# Design review: a nanobody against a HicB-like antitoxin

The target was a HicB-like antitoxin domain-containing protein from Pseudomonadota, possibly one domain of the full protein.

Target sequence: MFLYIAIHKDAETGYGVTVPSLPGCFSYGNTLNQAIEEVKQAILFHIEGMLEDGKEPETNQPALETLITNPDYAGAQWFGIEVNIDHLTFKPERFNVSWPKYILNKVDTYVSQTHDTRSNFLAKAALERINRTEQNVGIAK

The site comprised strand residues including Thr18, Phe26 and Tyr28, loops carrying Gly24 and Tyr73, and a helix bearing Phe45 and His46.

Starting nanobody, numbered sequentially rather than by an antibody scheme: EVQLVESGGGLVQTGDSLRLSCAASGSIFDIDLIAWFRQAPGKQRELVARVLKDIPPVYADFAKVRFTISRDTAKQTVYLQMSSLRPEDTAVYYCAVLEDPRLYWGQGTQVTVSS

In silico complex, binder last:
């Protein structure tokens, strides 16, 4: 995944990095190289958090000329970076399942009442179950 | 110009808990991105935790189990709850907010964990 990054040097504290295509994604480094390394990890964490919340990241970048001329980014140094997101399969995949109709009817009734979708509800429920199971068995880092 | 005030630091013993607070000038809840960073003596400033609107909090590996970031809407304050503190957690802790594309930092609060 290719992204533009904006780097602002703070005269006393180092380098702040933001990602125009991922609003709220940022990193900090005491050196330029550290700030660039840290933003790659920050981008992965940001995208993973979006996917867990059922959101897809913007994959298209604004034109660099548009970014450079935007006065909100005045004083920024601009870089293009590549981040490997292959382990974060965020494009939808279709697959077939066989479920008891009774269970599927309960899901469909619930998502209709809560203004959700079958696909989004099931994906979130699966992630919540996985996270609870890992916490309960004490999977430590 | 955003001004941030951290509080709740101090000297504690290994195994203690501590809660840091961060308040912004104006309304902190108009800013949907808030983070905690820390800087130990002779080390680089590193992310501890961050909160984004509508996205689950992100934690550094050392913080995932022991630290919790939270918000109190009534007090317009963001917290970092730290438990099972270790001497390695000794650092100046900074609150930061992103007002895109710029980060704004507080002055920091010192946390010292004695063995």
């Amino acid at each position: 995944m290719f992204l533009y990054i904006a780097i602002h040097k703070d005269a006393e504290t180092g380098y702040g990095v933001t990602v125009p295509s991922l609003p709220g994604c940022f990193s900090y480094g005491n050196t330029l190289n550290q700030a660039i390394e840290e933003v790659k990890q920050a981008i992965l964490f940001h995208i993973e958090g979006m996917l867990e919340d059922g959101k897809e990241p913007e994959t298209n970048q604004p034109a660099l000329e548009t970014l450079i001329t935007n006065p909100d980014y005045a004083g920024a140094q601009w870089f293009g970076i590549e981040v490997n997101i292959d382990h974060l399969t965020f494009k939808p995949e279709r697959f077939n399942v066989s479920w008891p109709k009774y269970i599927l009817n309960k899901v469909d009734t619930y998502v209709s009442q809560t203004h959700d979708t079958r696909s989004n509800f099931l994906a979130k429920a699966a992630l919540e179950r996985i996270n609870r199971t890992e916490q309960n068995v004490g999977i430590a880092k | 110009e955003v001004q941030l005030v951290e509080s709740g630091g101090g000297l504690v013993q290994t195994g203690d808990s501590l809660r840091l607070s961060c308040a912004a000038s104006g309304s902190i809840f108009d800013i949907d991105l808030i983070a905690w960073f820390r800087q130990a003596p002779g080390k680089q400033r590193e992310l501890v935790a961050r909160v984004l609107k509508d996205i689950p909090p992100v934690y550094a590996d050392f913080a995932k189990v022991r630290f919790t970031i939270s918000r109190d809407t009534a007090k317009q304050t963001v917290y970092l709850q730290m438990s099972s503190l270790r001497p390695e957690d000794t650092a100046v802790y900074y609150c930061a907010v992103l007002e895109d594309p710029r980060l704004y930092w507080g002055q920091g609060t010192q946390v010292t964990v004695s063995s």

All structures and binding changes described here were computed, and none was measured.

## Round 1: tyrosine in place of Val58, glutamine in place of Asp100

These replacements lay in the binder's CDR2 and CDR3 loops, respectively. The starting design could not be placed reliably, so its contacts were unknown. The double mutant looked like an improvement in the predictions and became the running best.

Tyr58 rested against target Phe45. Gln100 met target Thr18 and hydrogen-bonded to Tyr73 and the backbone of Val19 and Gly24. An amide can donate hydrogen bonds that aspartate cannot, but either replacement could have supplied the gain.

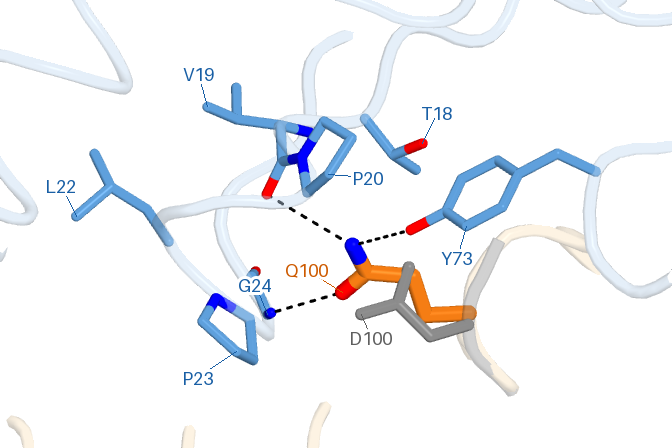
Glutamine (orange) in place of Asp100 (gray), with target residues including Thr18, Val19, Gly24 and Tyr73 in blue. In every panel, a dashed line is a polar contact in that particular model; some don't hold up in repeat predictions, and the text doesn't count them.

## Round 2: serine in place of Arg102

Arg102, in CDR3, hydrogen-bonded to the backbone of target Ala74. The serine mutant was predicted to bind far less avidly than the running best. Its placement was too uncertain to show why, though serine lacks arginine's reach and charge.

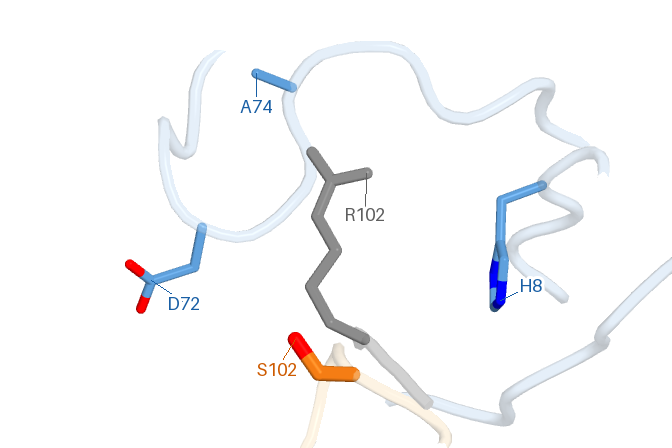
Serine in place of Arg102, with target His8, Asp72 and Ala74.

## Round 3: phenylalanine in place of Leu103

Leu103, in CDR3, lay against target Phe26. Modelling placed the phenylalanine mutant below the running best. No dependable binding arrangement emerged, so a poor fit for the larger ring remained a guess.

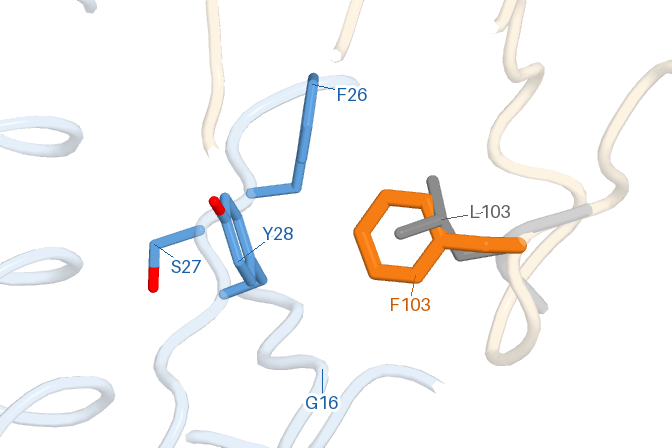
Phenylalanine in place of Leu103, with target Gly16, Phe26, Ser27 and Tyr28.

## Round 4: valine in place of Leu52

Leu52, in CDR2, contacted target Gly24. With valine, the binder ranked above the running best in predicted binding, and the replacement was kept.

Val52 still met Gly24, while binder Ile55 gained contact with target Gly49 and Met50. The shorter side chain may have let CDR2 settle against the helix. Binder Arg102 lost its bond to target Ala74, suggesting that this bond was dispensable.

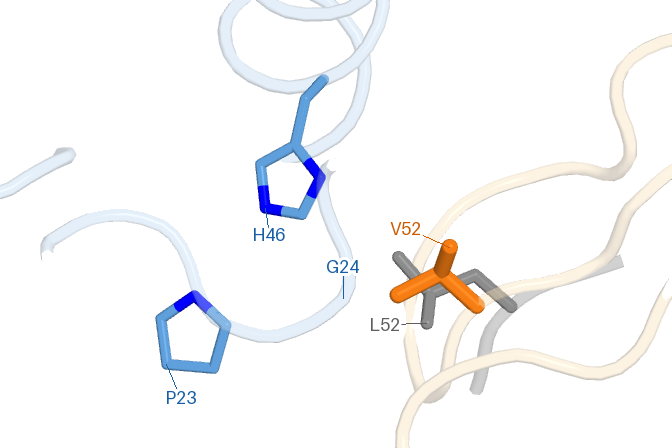
Valine in place of Leu52, with target Pro23, Gly24 and His46.

## Round 5: alanine in place of Leu33

Leu33, in CDR1, only grazed target Gly24 and Phe26. The alanine mutant looked like a large predicted improvement and was carried forward.

Ala33 sat snugly against both residues. Binder Ala35 gained contact with target Phe26, binder Arg45 reached target Tyr28, and binder Arg50 hydrogen-bonded to the Phe26 backbone. Removing bulk probably let the surfaces close together.

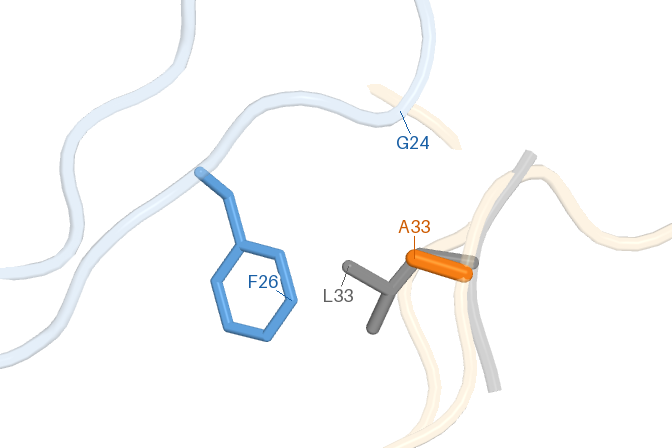
Alanine in place of Leu33, with target Gly24 and Phe26.

## Round 6: threonine in place of Pro57, glutamate in place of Pro101

Pro57, in CDR2, brushed target Phe45, while Pro101, in CDR3, nestled among target His8, Thr18, Asp72 and Tyr73. The mutant was expected to bind about as well as the running best and was not adopted.

Thr57 remained peripheral. Glu101 lost target His8 and Thr18 but hydrogen-bonded to Tyr73, and binder Arg102 formed a salt bridge with target Asp10. These gains may have offset the losses, which included binder Arg50's backbone bond.

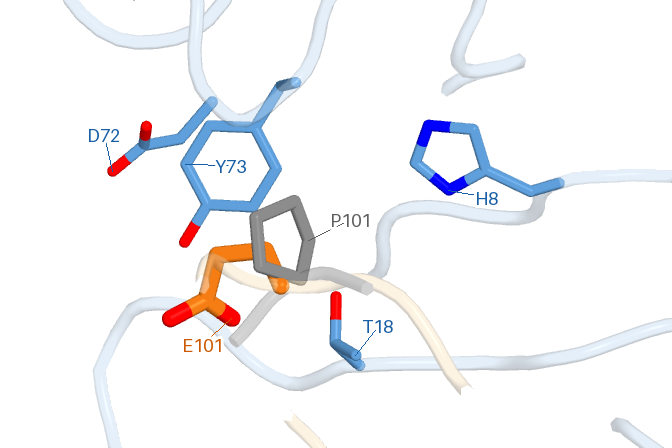
Glutamate in place of Pro101, with target His8, Thr18, Asp72 and Tyr73.

## Round 7: glutamine in place of Ala33, isoleucine in place of Leu98

Ala33 and CDR3's Leu98 both touched target Gly24 and Phe26, with Leu98 also reaching Thr18. The calculations put this pair far below the running best.

Gln33 hydrogen-bonded to target Gly24, Ala42 and His46, and Ile98 kept leucine's partners, but binder Ile55 lost His46. The contacts did not readily explain the drop. Renewed bulk at 33 or altered branching at 98 may have strained the fit.

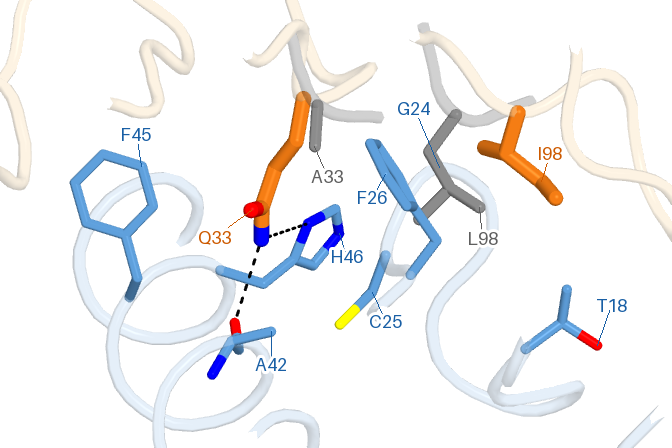
Glutamine in place of Ala33 and isoleucine in place of Leu98, with the old binder overlaid on the new pose beside target Thr18, Gly24, Phe26, Ala42, Phe45 and His46.

## Round 8: phenylalanine in place of Pro101

Pro101 contacted target His8, Thr18, Asp72 and Tyr73. With phenylalanine, predicted binding fell below that of the running best.

Phe101 retained only Asp72 and Tyr73, and neighbouring Gln100 lost its hold on target Thr18 and Val19. Glutamate had shed the same contacts at 101 without a net penalty, albeit with a second replacement, so disturbance of Gln100 seemed the likelier cause.

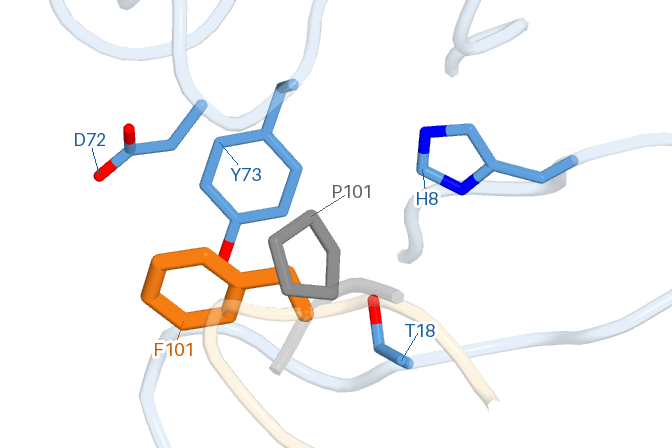
Phenylalanine in place of Pro101, with target His8, Thr18, Asp72 and Tyr73.

## Round 9: serine in place of Gln100

Binder Gln100 touched target Thr18 and hydrogen-bonded to Val19, Gly24 and Tyr73. In the predictions, the serine mutant looked like a step backward. Ser100 merely skimmed Gly24, and was probably too short to reach glutamine's partners.

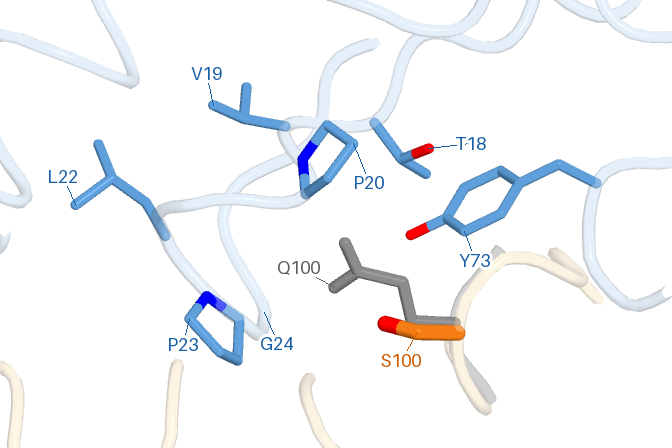
Serine in place of Gln100, with target Thr18, Val19, Gly24 and Tyr73.

## Round 10: arginine in place of Gln100, phenylalanine in place of Leu103

In the binder, Gln100 held its hydrogen-bond network, and Leu103 by now touched target Phe26 and Tyr28. The mutant was expected to bind far less avidly than the running best.

Arg100 made only glancing contact with target Pro23 and Tyr73. Phe103 kept Phe26 but exchanged Tyr28 for target Gly16 and Thr18. Both replacements plausibly hurt, since removing Gln100 and introducing Phe103 had each been unfavorable alone.

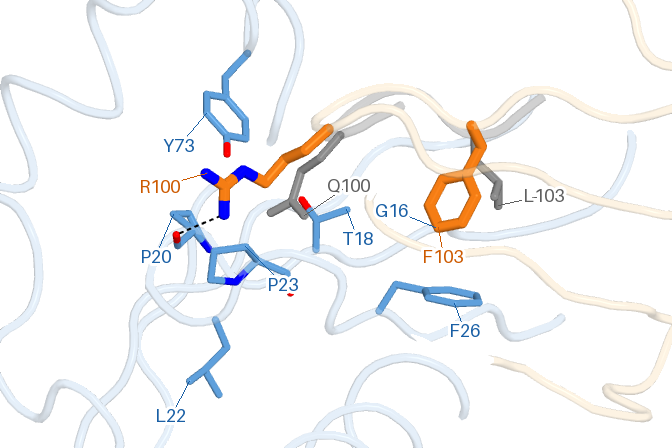
Arginine in place of Gln100 and phenylalanine in place of Leu103, with target Gly16, Thr18, Pro23, Phe26 and Tyr73.

## Round 11: leucine in place of Ala35, valine in place of Leu98

Ala35, in CDR1, met target Phe26, and binder Leu98 covered target Thr18, Gly24 and Phe26. Modelling placed the pair far below the running best.

Both new residues touched only Phe26, which lost its packing against binder Ala33, Phe37 and Arg50. Binder Asp54 also lay near the like-charged target Asp53. Leucine may have wedged the surfaces apart while valine fell short, but neither was tested alone.

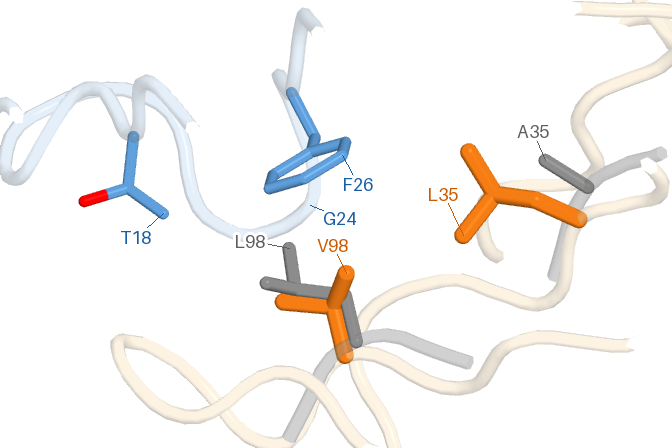
Valine in place of Leu98 and leucine in place of Ala35, with target Thr18, Gly24 and Phe26.

## Round 12: threonine in place of Val52, serine in place of Leu103

Binder Val52 rested on target Gly24, and binder Leu103 on target Phe26 and Tyr28. With both replacements, the binder's predicted rank was far below the running best.

Thr52 scarcely reached Gly24, Ser103 hydrogen-bonded to target His8 and Asp10, and binder Leu98 lost target Thr18 and Gly24. The new polar bonds apparently could not repay the lost nonpolar packing.

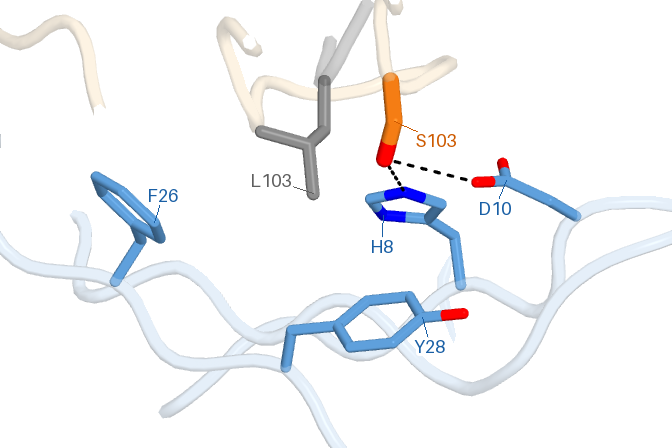
Serine in place of Leu103, with target His8, Asp10, Phe26 and Tyr28.

## Round 13: isoleucine in place of Val52, arginine in place of Gln100

Binder Val52 contacted target Gly24, whose backbone was also among binder Gln100's partners. This mutant looked like a large step backward in predicted binding.

Ile52 added target His46, but Arg100 touched only Pro23, and binder Asp54 lost its salt bridge to target Lys55. Both arginine variants lost glutamine's hydrogen bonds, a likely shared cause, although arginine was never tried alone.

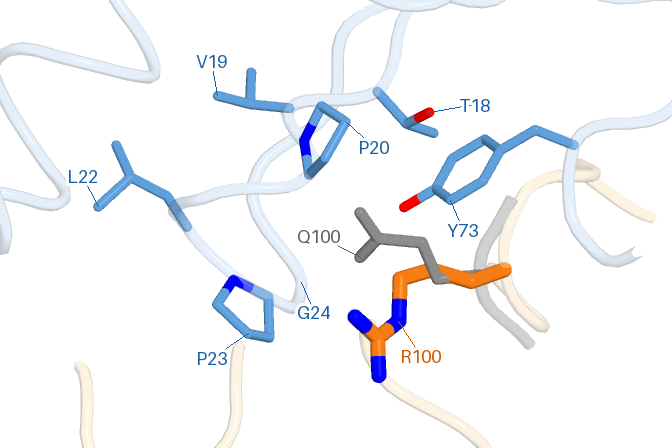
Arginine in place of Gln100, with target Thr18, Val19, Pro23, Gly24 and Tyr73.

## Round 14: glycine in place of Ala33

Binder Ala33 sat against target Gly24 and Phe26. The glycine mutant was predicted to bind less avidly than the running best.

Gly33 hardly reached Phe26, which also lost its contact with binder Phe37 and its bond to Arg50. A methyl group seemed to fill a space that glycine left empty and leucine crowded.

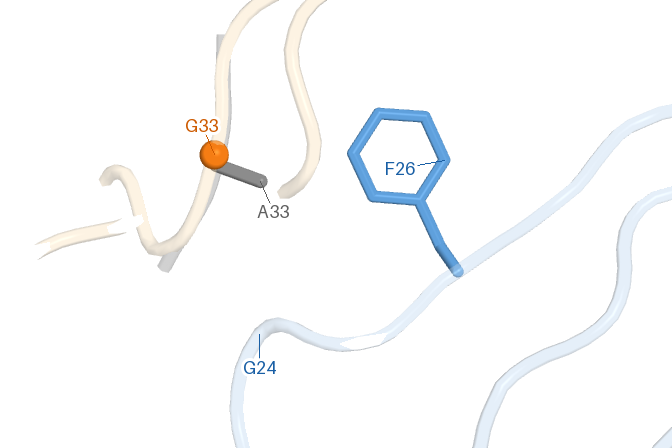
Glycine in place of Ala33, with target Gly24 and Phe26.

## Round 15: serine in place of Asp32

Asp32, in CDR1, lightly touched target Pro23 and Gly24. The calculations placed the serine mutant about level with the running best, and it was not kept. Ser32 only brushed Gly24, consistent with a peripheral position, and added CDR2 contacts with the target helix brought no clear benefit.

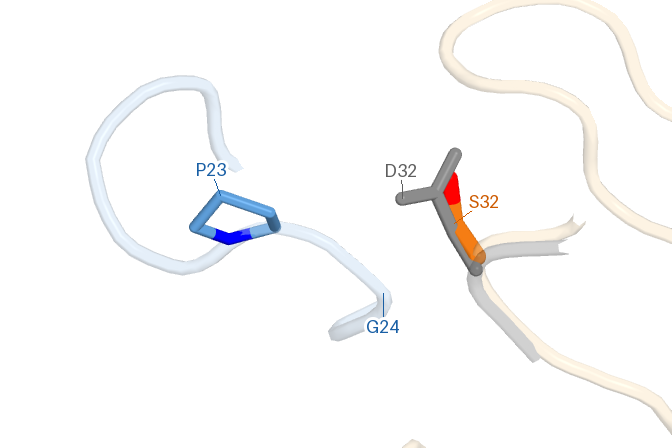
Serine in place of Asp32, with target Pro23 and Gly24.

## The resulting design

The overall best came from round 5 and carried Ala33, Val52, Tyr58 and Gln100. It ranked far above the start in predicted binding, with a confidently modelled interface.

Final sequence: EVQLVESGGGLVQTGDSLRLSCAASGSIFDIDAIAWFRQAPGKQRELVARVVKDIPPYYADFAKVRFTISRDTAKQTVYLQMSSLRPEDTAVYYCAVLEQPRLYWGQGTQVTVSS

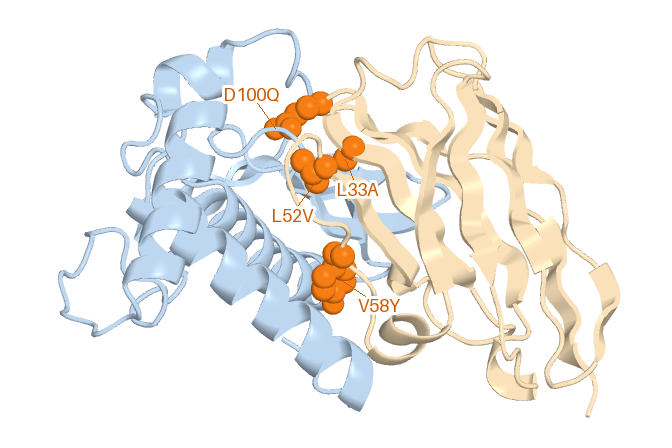
The whole final complex, with the target pale blue, the binder pale orange and side chains that differ from the start as orange spheres.

## What this target wanted

The predictions favored close nonpolar packing around target Phe26 and Tyr28, supplied by binder Ala33, Ala35, Leu98 and Leu103 with framework Phe37 and Trp105. Position 33 did best with alanine, and 103 with aliphatic leucine. At 100, they favored glutamine, whose neutral amide reached target Tyr73 and the backbone of Val19 and Gly24. In CDR2, compact valine suited position 52, while Ile55 and Tyr58 covered the target helix and Asp54 paired with target Lys55.

Single replacements argued against leucine or glycine at 33, serine at 100 or 102, and phenylalanine at 101 or 103. Arginine at 100, bulk at 35, β-branching at 98 and serine at 103 were disfavored only in pairs, so those warnings were less certain. New hydrogen bonds did not improve predicted binding where existing packing was lost.